Student: The target is the divalent-cation tolerance protein CutA from a Saprospiraceae bacterium, and the binder is a nanobody. Both are numbered straight along the chain shown.
Target sequence: MKNKIVLFYVPFPSEKSASKISNYLLINELAVCIQAFKVISNYIWNEKITKGNECIAIIKTNKQNEKSAFQYIASNHPYEVPCIIKLKGRVNKKYASWMNELIT
Starting nanobody: QVQLQESGGGLVQAGGSLRLSCAASGYTVTTYPNGWYRQAPGKEREFVAAISRKGYTFYADSVKGRFTISRDNAKNTVYLQMNSLKPEDTAVYYCAAGFVSVDDARYWGQGTQVTVSS

Backbone model:
């Protein structure tokens, strides 16, 4: 019984850039669902605390596709040094079955 | 060698319909995702529609509800049914396969002109 899920948490500079990555992952069956939302980011830049707008994508995939999804995100991200956080978790059995049927 | 050949373009009045066909050779249409892109004069090429290897369909917001992508595996052909055409749909339409990004693909057809008059 497989009840595992892989999430990627990935900031993007815009909804457009997040959507381009998301569409590729869905079309190529490397992810089952991508959720995106706008955030206000606070970060250090040029020795100052800077405020900016970003779009966070939560990318849901499985173990089989995790390496391919990561490689695409890393190679095609608009930032020179993108943040790509991988999280491993459990998901309810019915969702895991649905996900694996769609992208395995 | 992979080849994609579009057909079905032409001149049509606004509100009319066209069906574009993309005959594929050198691969089976279920091997790669297939899609349609378009480019209007002076604009960047844009994504229109795609069909995944498993047959799931995806559409740009500008064409949802009006365009339908499909394929006939027996004929090794991908289709774009375009209904309720508008002048802003005027473009060269390209068949594509094997996506490398949302805006680019590994294999491209030569394109077919669609012109929508008022």
């Amino acid at each position: 019984m497989k009840n595992k899920i892989v999430l990627f948490y990935v900031p993007f500079p815009s909804e457009k850039s997040a959507s381009k990555i998301s569409n590729y992952l869905l079309i190529n069956e490397l992810a089952v669902c991508i959720q995106a939302f706008k955030v206000i980011s606070n970060y250090i830049w040029n020795e100052k605390i800077t405020k900016g707008n970003e779009c966070i994508a939560i990318i849901k995939t499985n173990k089989q596709n995790e390496k391919s999804a990561f490689q695409y995100i890393a190679s095609n991200h608009p930032y020179e040094v993108p943040c790509i956080i991988k999280l491993k978790g459990r998901v309810n059995k019915k969702y895991a079955s649905w996900m694996n049927e769609l992208i395995t | 060698q992979v080849q994609l050949q579009e057909s079905g373009g032409g001149l049509v009045q606004a509100g009319g319909s066209l069906r574009l066909s993309c005959a594929a050779s050198g691969y089976t249409v279920t091997t790669y995702p297939n899609g349609w892109y378009r480019q209007a004069p002076g604009k960047e090429r844009e994504f229109v529609a795609a069909i995944s290897r498993k047959g799931y369909t995806f559409y740009a917001d500008s064409v949802k509800g009006r365009f339908t992508i499909s394929r006939d595996n027996a004929k090794n052909t991908v289709y774009l049914q375009m209904n309720s055409l508008k002048p802003e749909d005027t473009a060269v339409y390209y068949c594509a396969a094997g996506f490398v990004s949302v805006d680019d693909a590994r294999y491209w057809g030569q394109g077919t002109q669609v012109t929508v008059s008022s």
All structures, contacts and binding effects discussed here are computed, and none should be read as a laboratory result. The first candidate is P33K + K54D + Y56I. What do those three binder residues touch beforehand?

Tutor: Pro33, in CDR1, packs against the target's Ile27 and Asn28. Lys54 and Tyr56 are in CDR2. The Lys54 side chain hydrogen-bonds to the backbone of Glu101 and Thr104, while its own backbone bonds to Glu29, which it also packs against. Tyr56 lies on Leu102. With all three edits, the candidate is predicted to bind far worse, and the model no longer places the binder with confidence. K54D may contribute, since it swaps a positive charge for a negative one near the target's Glu29, but the edits came together and none can be singled out. The starting design stays the best design so far.

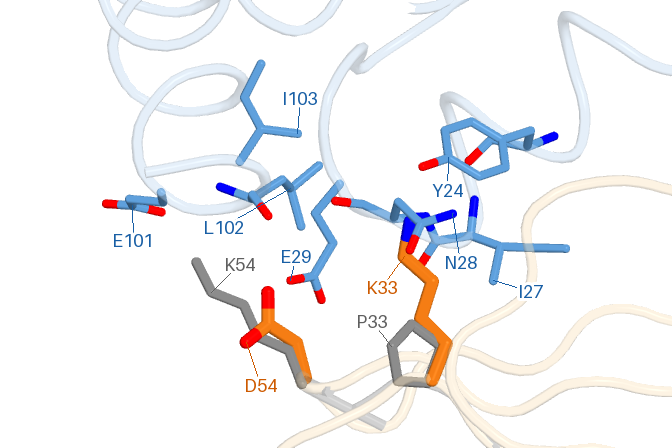
P33K and K54D, with the old side chains in gray, the new ones in orange and target residues including Asn28, Glu29 and Glu101 in blue, the variant laid onto the earlier design's pose. The close-ups each come from a single predicted structure, whose polar contacts are dashed; the text counts only contacts that most of the models share.

Student: Next is V102M, a single edit in CDR3. What does the valine do?

Tutor: Val102 packs against Lys20, on a helix of the target. With methionine there, predicted affinity increases, so V102M is carried forward. Met102 still packs on Lys20 and now reaches Asn23 and Tyr24 on the same helix, probably because its side chain is longer. The surroundings shift too: Ser52 now packs on Ile27 and Phe58 on Asn23, while Pro33 and Phe47 lose their packing on Ile27, and Phe58 loses Leu26.

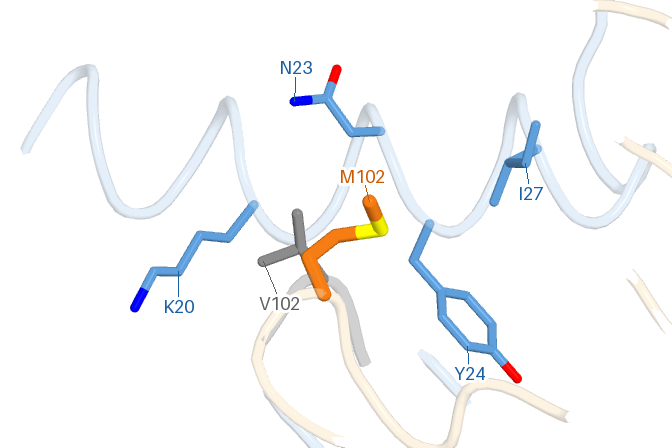
V102M beside Lys20, Asn23 and Tyr24 of the target.

Student: Now S52D, in CDR2. Ser52 packs on Ile27 and Glu29 and also hydrogen-bonds to Glu29. Does an acid work in its place?

Tutor: The model expects a large loss, and no trustworthy pose remains. The likely reason is charge: Asp52 would put a second negative group next to Glu29, where the serine is small, neutral and able to hydrogen-bond. The best design so far is still the one with V102M.

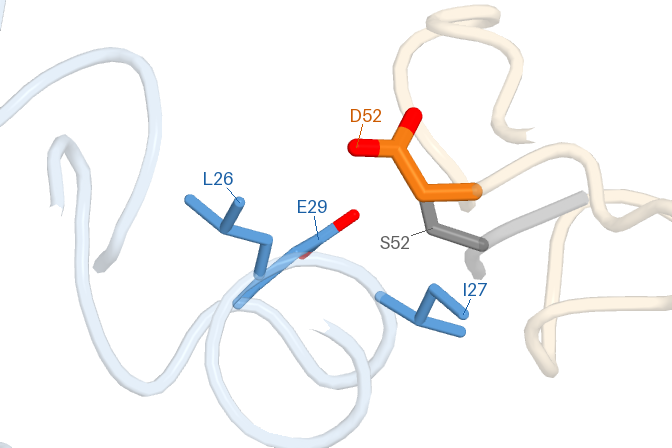
S52D near Ile27 and Glu29 of the target.

Student: The next candidate is P33I + F58Y + D103G. What is at stake at each position?

Tutor: Pro33 packs on Asn28, Phe58 in CDR2 packs on Asn23, and Asp103 in CDR3 forms a salt bridge with Lys20. The combination is predicted to bind far worse, again without a reliable pose, so it is set aside. D103G removes the charge that pairs with Lys20, which could well hurt, but this candidate cannot separate that from the other two edits.

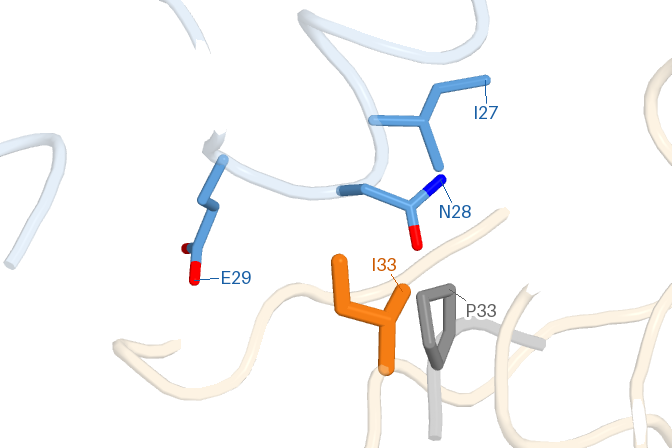
P33I near Ile27, Asn28 and Glu29 of the target.

Student: And P33G + R53L + K54R? Pro33 still packs on Asn28, Arg53 has a salt bridge with Glu29, and Lys54 has its bonds to Glu29, Glu101 and Thr104.

Tutor: Another large predicted loss, with the binding pose no longer settled. Leucine cannot pair with Glu29 as arginine does, which may be part of it. Still, K54R keeps its positive charge and P33G changes the loop as well, so the blame stays shared. Nothing is carried forward.

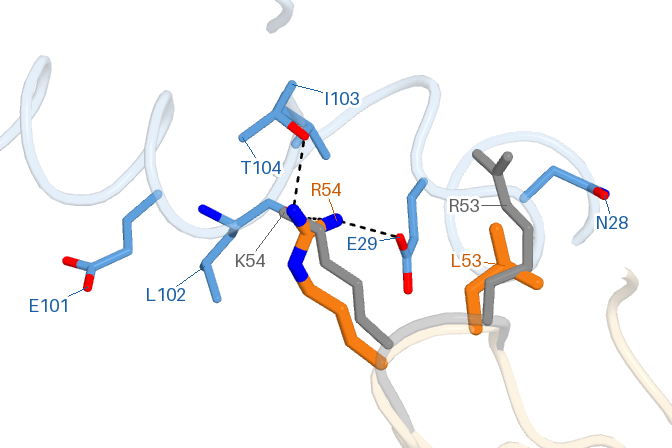
R53L and K54R near Glu29, Glu101 and Thr104 of the target.

Student: Y56D changes one CDR2 residue. Where does Tyr56 sit by now?

Tutor: It packs on both Glu29 and Leu102. Replacing it with aspartate is predicted to bind worse, though the pose survives. Asp56 has no steady contact with the target. Ser52 loses its hydrogen bond and packing to Glu29, and Lys54 loses its bond to the Thr104 backbone. New packing by Pro33 on Ile27, Arg53 on Glu29 and Lys54 on Leu102 does not make up for this. A likely cause is that aspartate lacks the aromatic ring and brings a negative charge close to Glu29. Tyr56 stays.

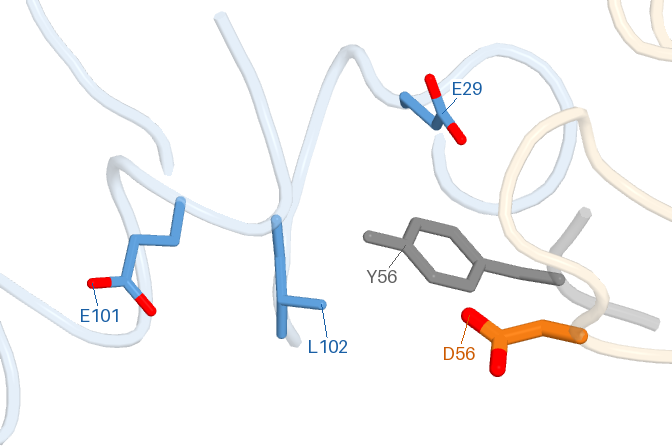
Y56D near Glu29, Glu101 and Leu102 of the target.

Student: N34T is in CDR1, at a residue with no steady target contact. Does it matter?

Tutor: It does in the prediction: affinity decreases, and Asn34 is kept. Thr34 touches nothing steadily either. Around it, Pro33 gains packing on Ile27, and Phe58 trades Asn23 for Leu26 and Ile27. These contacts don't explain the loss.

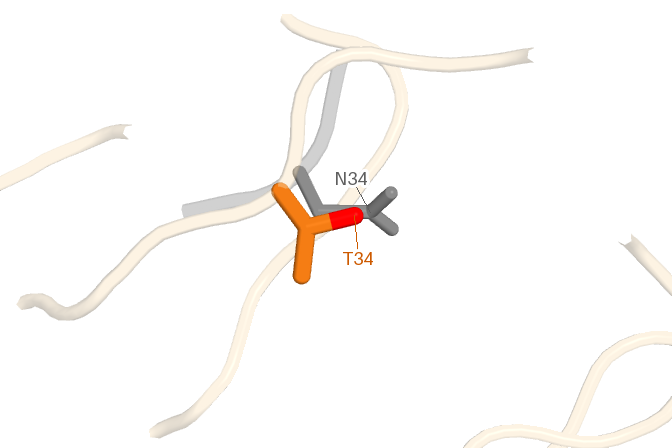
N34T, with no target residue close enough to be drawn.

Student: Then R53K + V100T + S101T. Arg53 has the salt bridge with Glu29, while Val100 and Ser101, in CDR3, only graze the target: both near Tyr24 and Tyr72, and Val100 also near Asn76.

Tutor: This candidate is predicted to bind better, so all three edits join V102M in the best design so far. The contacts give little clue why. Lys53 has only a light touch on Glu29, and the two threonines still just brush the same helical residues, with Thr101 now the one near Asn76. The gain belongs to the set, not to any one edit.

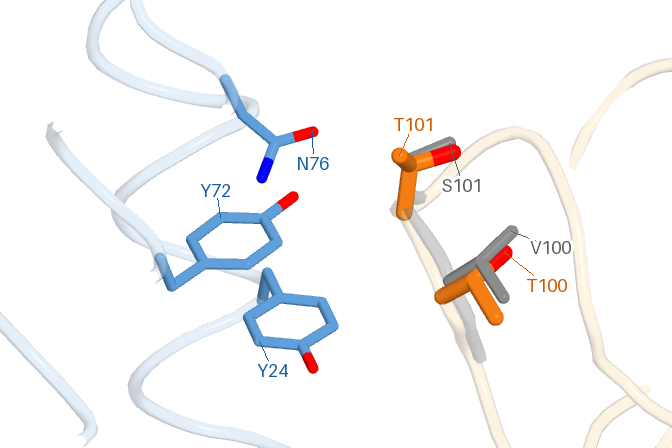
V100T and S101T near Tyr24, Tyr72 and Asn76 of the target.

Student: What about S52P + K54R + D103Y? That touches the serine at Glu29, the lysine bonded to the backbone of Glu101 and Thr104, and the aspartate paired with Lys20.

Tutor: Predicted affinity falls sharply, and the model has no firm placement for the binder. Proline cannot offer serine's hydroxyl to Glu29, and tyrosine lacks the charge that pairs with Lys20. Either could contribute, but the candidate does not isolate them. The best design so far is unchanged.

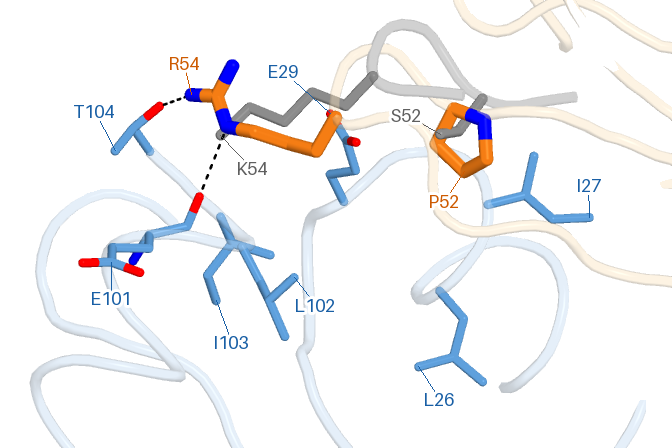
S52P and K54R near Ile27, Glu29, Glu101 and Thr104 of the target.

Student: F99N is a single edit in CDR3. Phe99 packs on Tyr24 and Ile27. Can a polar residue stand in?

Tutor: Not according to the model, which predicts a much weaker binder and loses confidence in the pose. Here one edit carries the whole effect. Asparagine is smaller and polar, with no aromatic ring to cover Tyr24 and Ile27, so lost nonpolar packing is the probable reason. Phe99 stays.

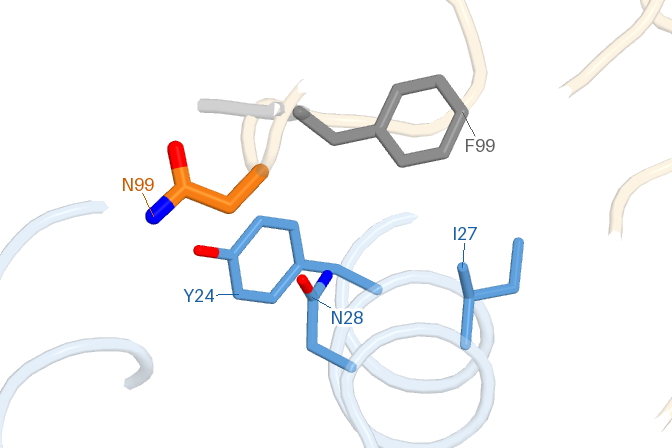
F99N near Tyr24, Ile27 and Asn28 of the target.

Student: F58L also replaces a phenylalanine, this time the CDR2 one that packs on Asn23.

Tutor: This one is a predicted gain, and F58L is carried forward. Leu58 keeps the packing on Asn23, and nearby Lys54 now packs on Leu102. Perhaps a smaller nonpolar side chain is enough at this spot, though the contacts only partly account for the improvement.

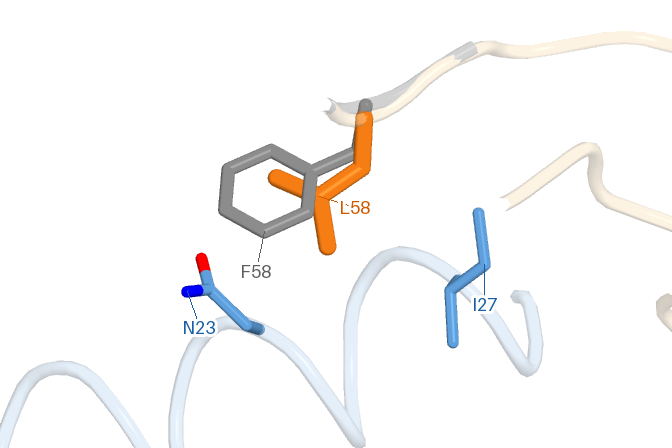
F58L near Asn23 and Ile27 of the target.

Student: Now S52T + Y56V + T101Y. Ser52 holds Ile27 and Glu29, and Thr101 lightly touches Tyr24, Tyr72 and Asn76. And Tyr56?

Tutor: Tyr56 packs on Glu29 and Leu102, and its side chain now hydrogen-bonds to the Leu102 backbone. The candidate is predicted to bind far worse, with no dependable pose. Valine has neither the ring nor the hydroxyl of tyrosine, a plausible part of the problem, but the other two edits may matter as much. All three are dropped.

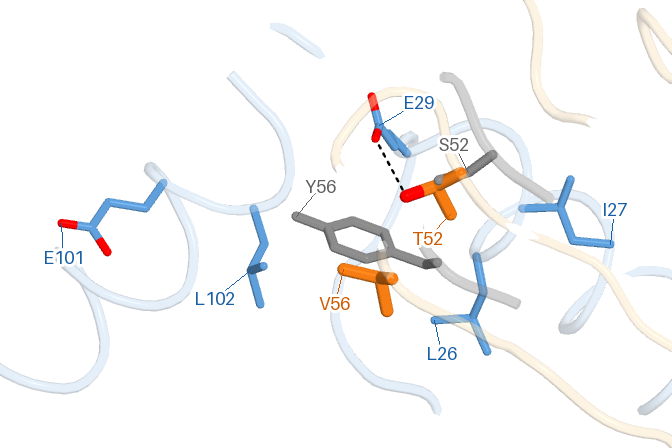
S52T and Y56V near Ile27, Glu29 and Leu102 of the target.

Student: Y56R puts a positive charge beside Glu29. Could that replace the tyrosine?

Tutor: It makes the contacts one might hope for, yet it is predicted to bind worse. Arg56 forms a salt bridge with Glu29, keeps the hydrogen bond to the Leu102 backbone and packs on Leu102. Asp103 also gains packing on Lys20. Against that, Lys53 loses its backbone bond to Glu29, and Lys54 its packing on Leu102. The new charge pair probably doesn't repay those losses and the missing aromatic ring. Tyr56 remains.

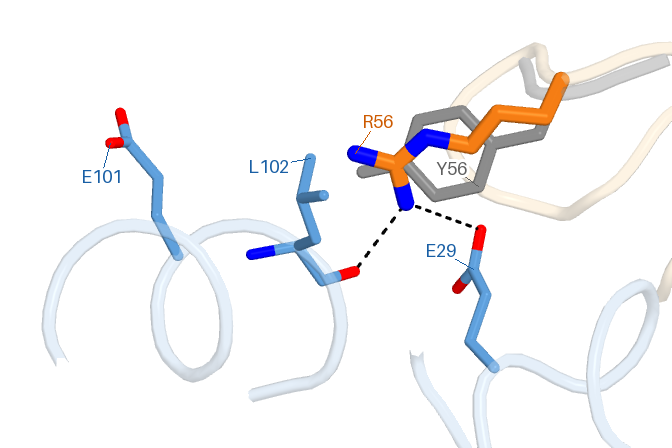
Y56R near Glu29, Glu101 and Leu102 of the target.

Student: T100V puts valine back at a position that only brushes Tyr24 and Tyr72.

Tutor: Predicted affinity is essentially unchanged, and Thr100 is kept. Val100 has the same light contacts, so the threonine hydroxyl seems to matter little here.

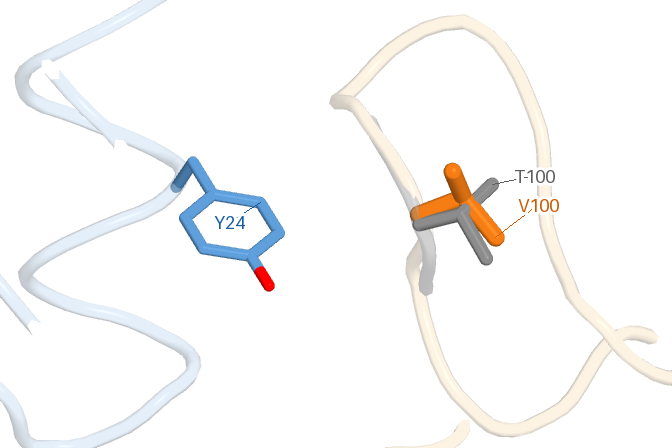
T100V near Tyr24 of the target.

Student: Y56P, then: what if the tyrosine on Glu29 and Leu102 becomes a proline?

Tutor: The prediction is weaker binding. Pro56 makes only a faint contact with Ile27, and Lys54 loses its bond to the Leu102 backbone, although Lys53 now packs on Glu29. Proline has no aromatic ring or hydroxyl to replace what tyrosine provides. The best design so far keeps Tyr56.

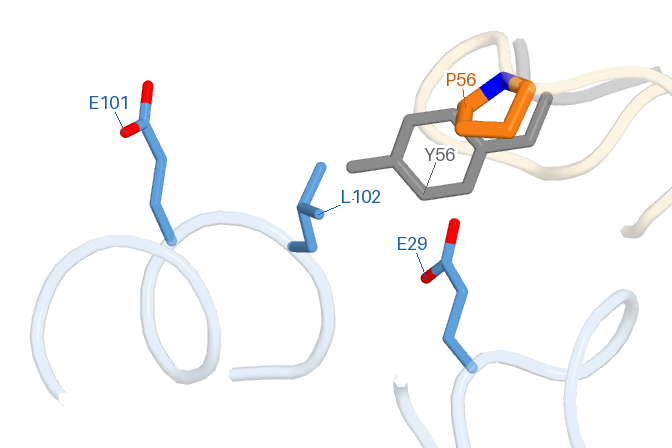
Y56P near Glu29, Glu101 and Leu102 of the target.

Student: A50W + I51P + S52R rewrites a stretch of CDR2. Ala50 packs on Ile27, Ile51 just grazes it, and Ser52 holds Ile27 and Glu29.

Tutor: A large predicted loss, and the pose is no longer credible. Tryptophan is far bulkier than alanine, so crowding against Ile27 is one possible cause. The three edits can't be separated, and none is kept.

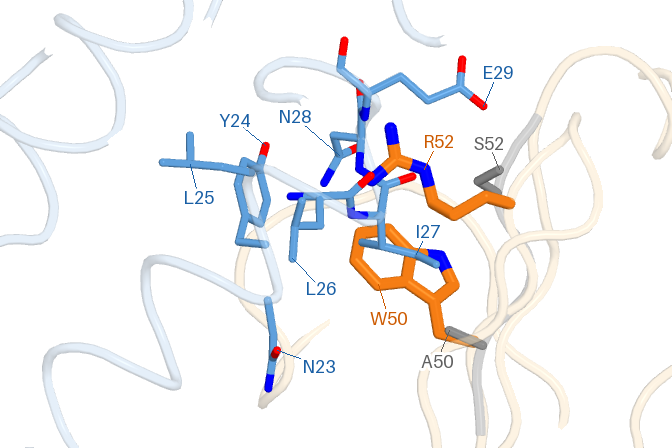
A50W and S52R near Ile27, Asn28 and Glu29 of the target, the variant laid onto the earlier design's pose.

Student: And I51R alone, at that residue grazing Ile27?

Tutor: It makes no real difference to predicted affinity. Arg51 touches Ile27 just as lightly, and Lys54 loses its packing on Leu102. The position seems to tolerate a large change in polarity, probably because it does little at the interface. Ile51 stays.

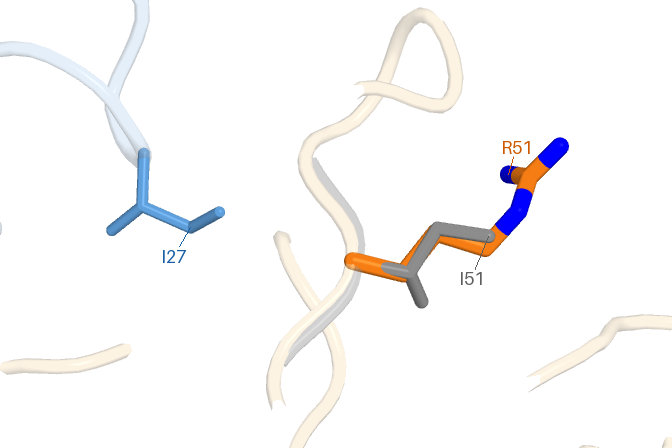
I51R near Ile27 of the target.

Student: So which design ends up best?

Tutor: The one carrying R53K + F58L + V100T + S101T + V102M, which is predicted to bind far better than the starting nanobody.
Final nanobody: QVQLQESGGGLVQAGGSLRLSCAASGYTVTTYPNGWYRQAPGKEREFVAAISKKGYTLYADSVKGRFTISRDNAKNTVYLQMNSLKPEDTAVYYCAAGFTTMDDARYWGQGTQVTVSS

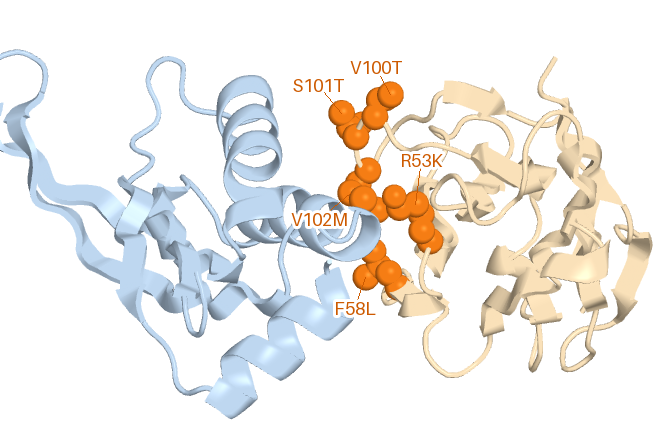
The whole final complex, with the target in pale blue, the binder in pale orange and the side chains that differ from the start as orange spheres.

Student: What does this target want from a binder?

Tutor: The predictions favor a nonpolar center with polar and charged contacts around it. Phe99 should stay aromatic over Ile27, since asparagine there costs a great deal. Position 102 favors a long, flexible nonpolar side chain such as methionine along Lys20, Asn23 and Tyr24, and leucine suits position 58.

Near Glu29, a small, neutral, hydrogen-bonding Ser52 is favored, and aspartate is clearly to be avoided. Threonine, proline and arginine at 52 appear only in losing combinations, so the case against them is weaker. Tyr56 is the best choice tried: aspartate, arginine and proline each lose on their own, even when arginine gains a salt bridge.

Keeping Lys54, bonded to the backbone of Glu101, Leu102 and Thr104, and Asp103, paired with Lys20, looks prudent. So does keeping Pro33 and Ala50 against Ile27. Their replacements were tried only alongside other edits, so that advice is tentative. Asn34 is worth keeping too, though its contacts don't show why. Positions 51 and 100 have more freedom, as I51R and T100V change little.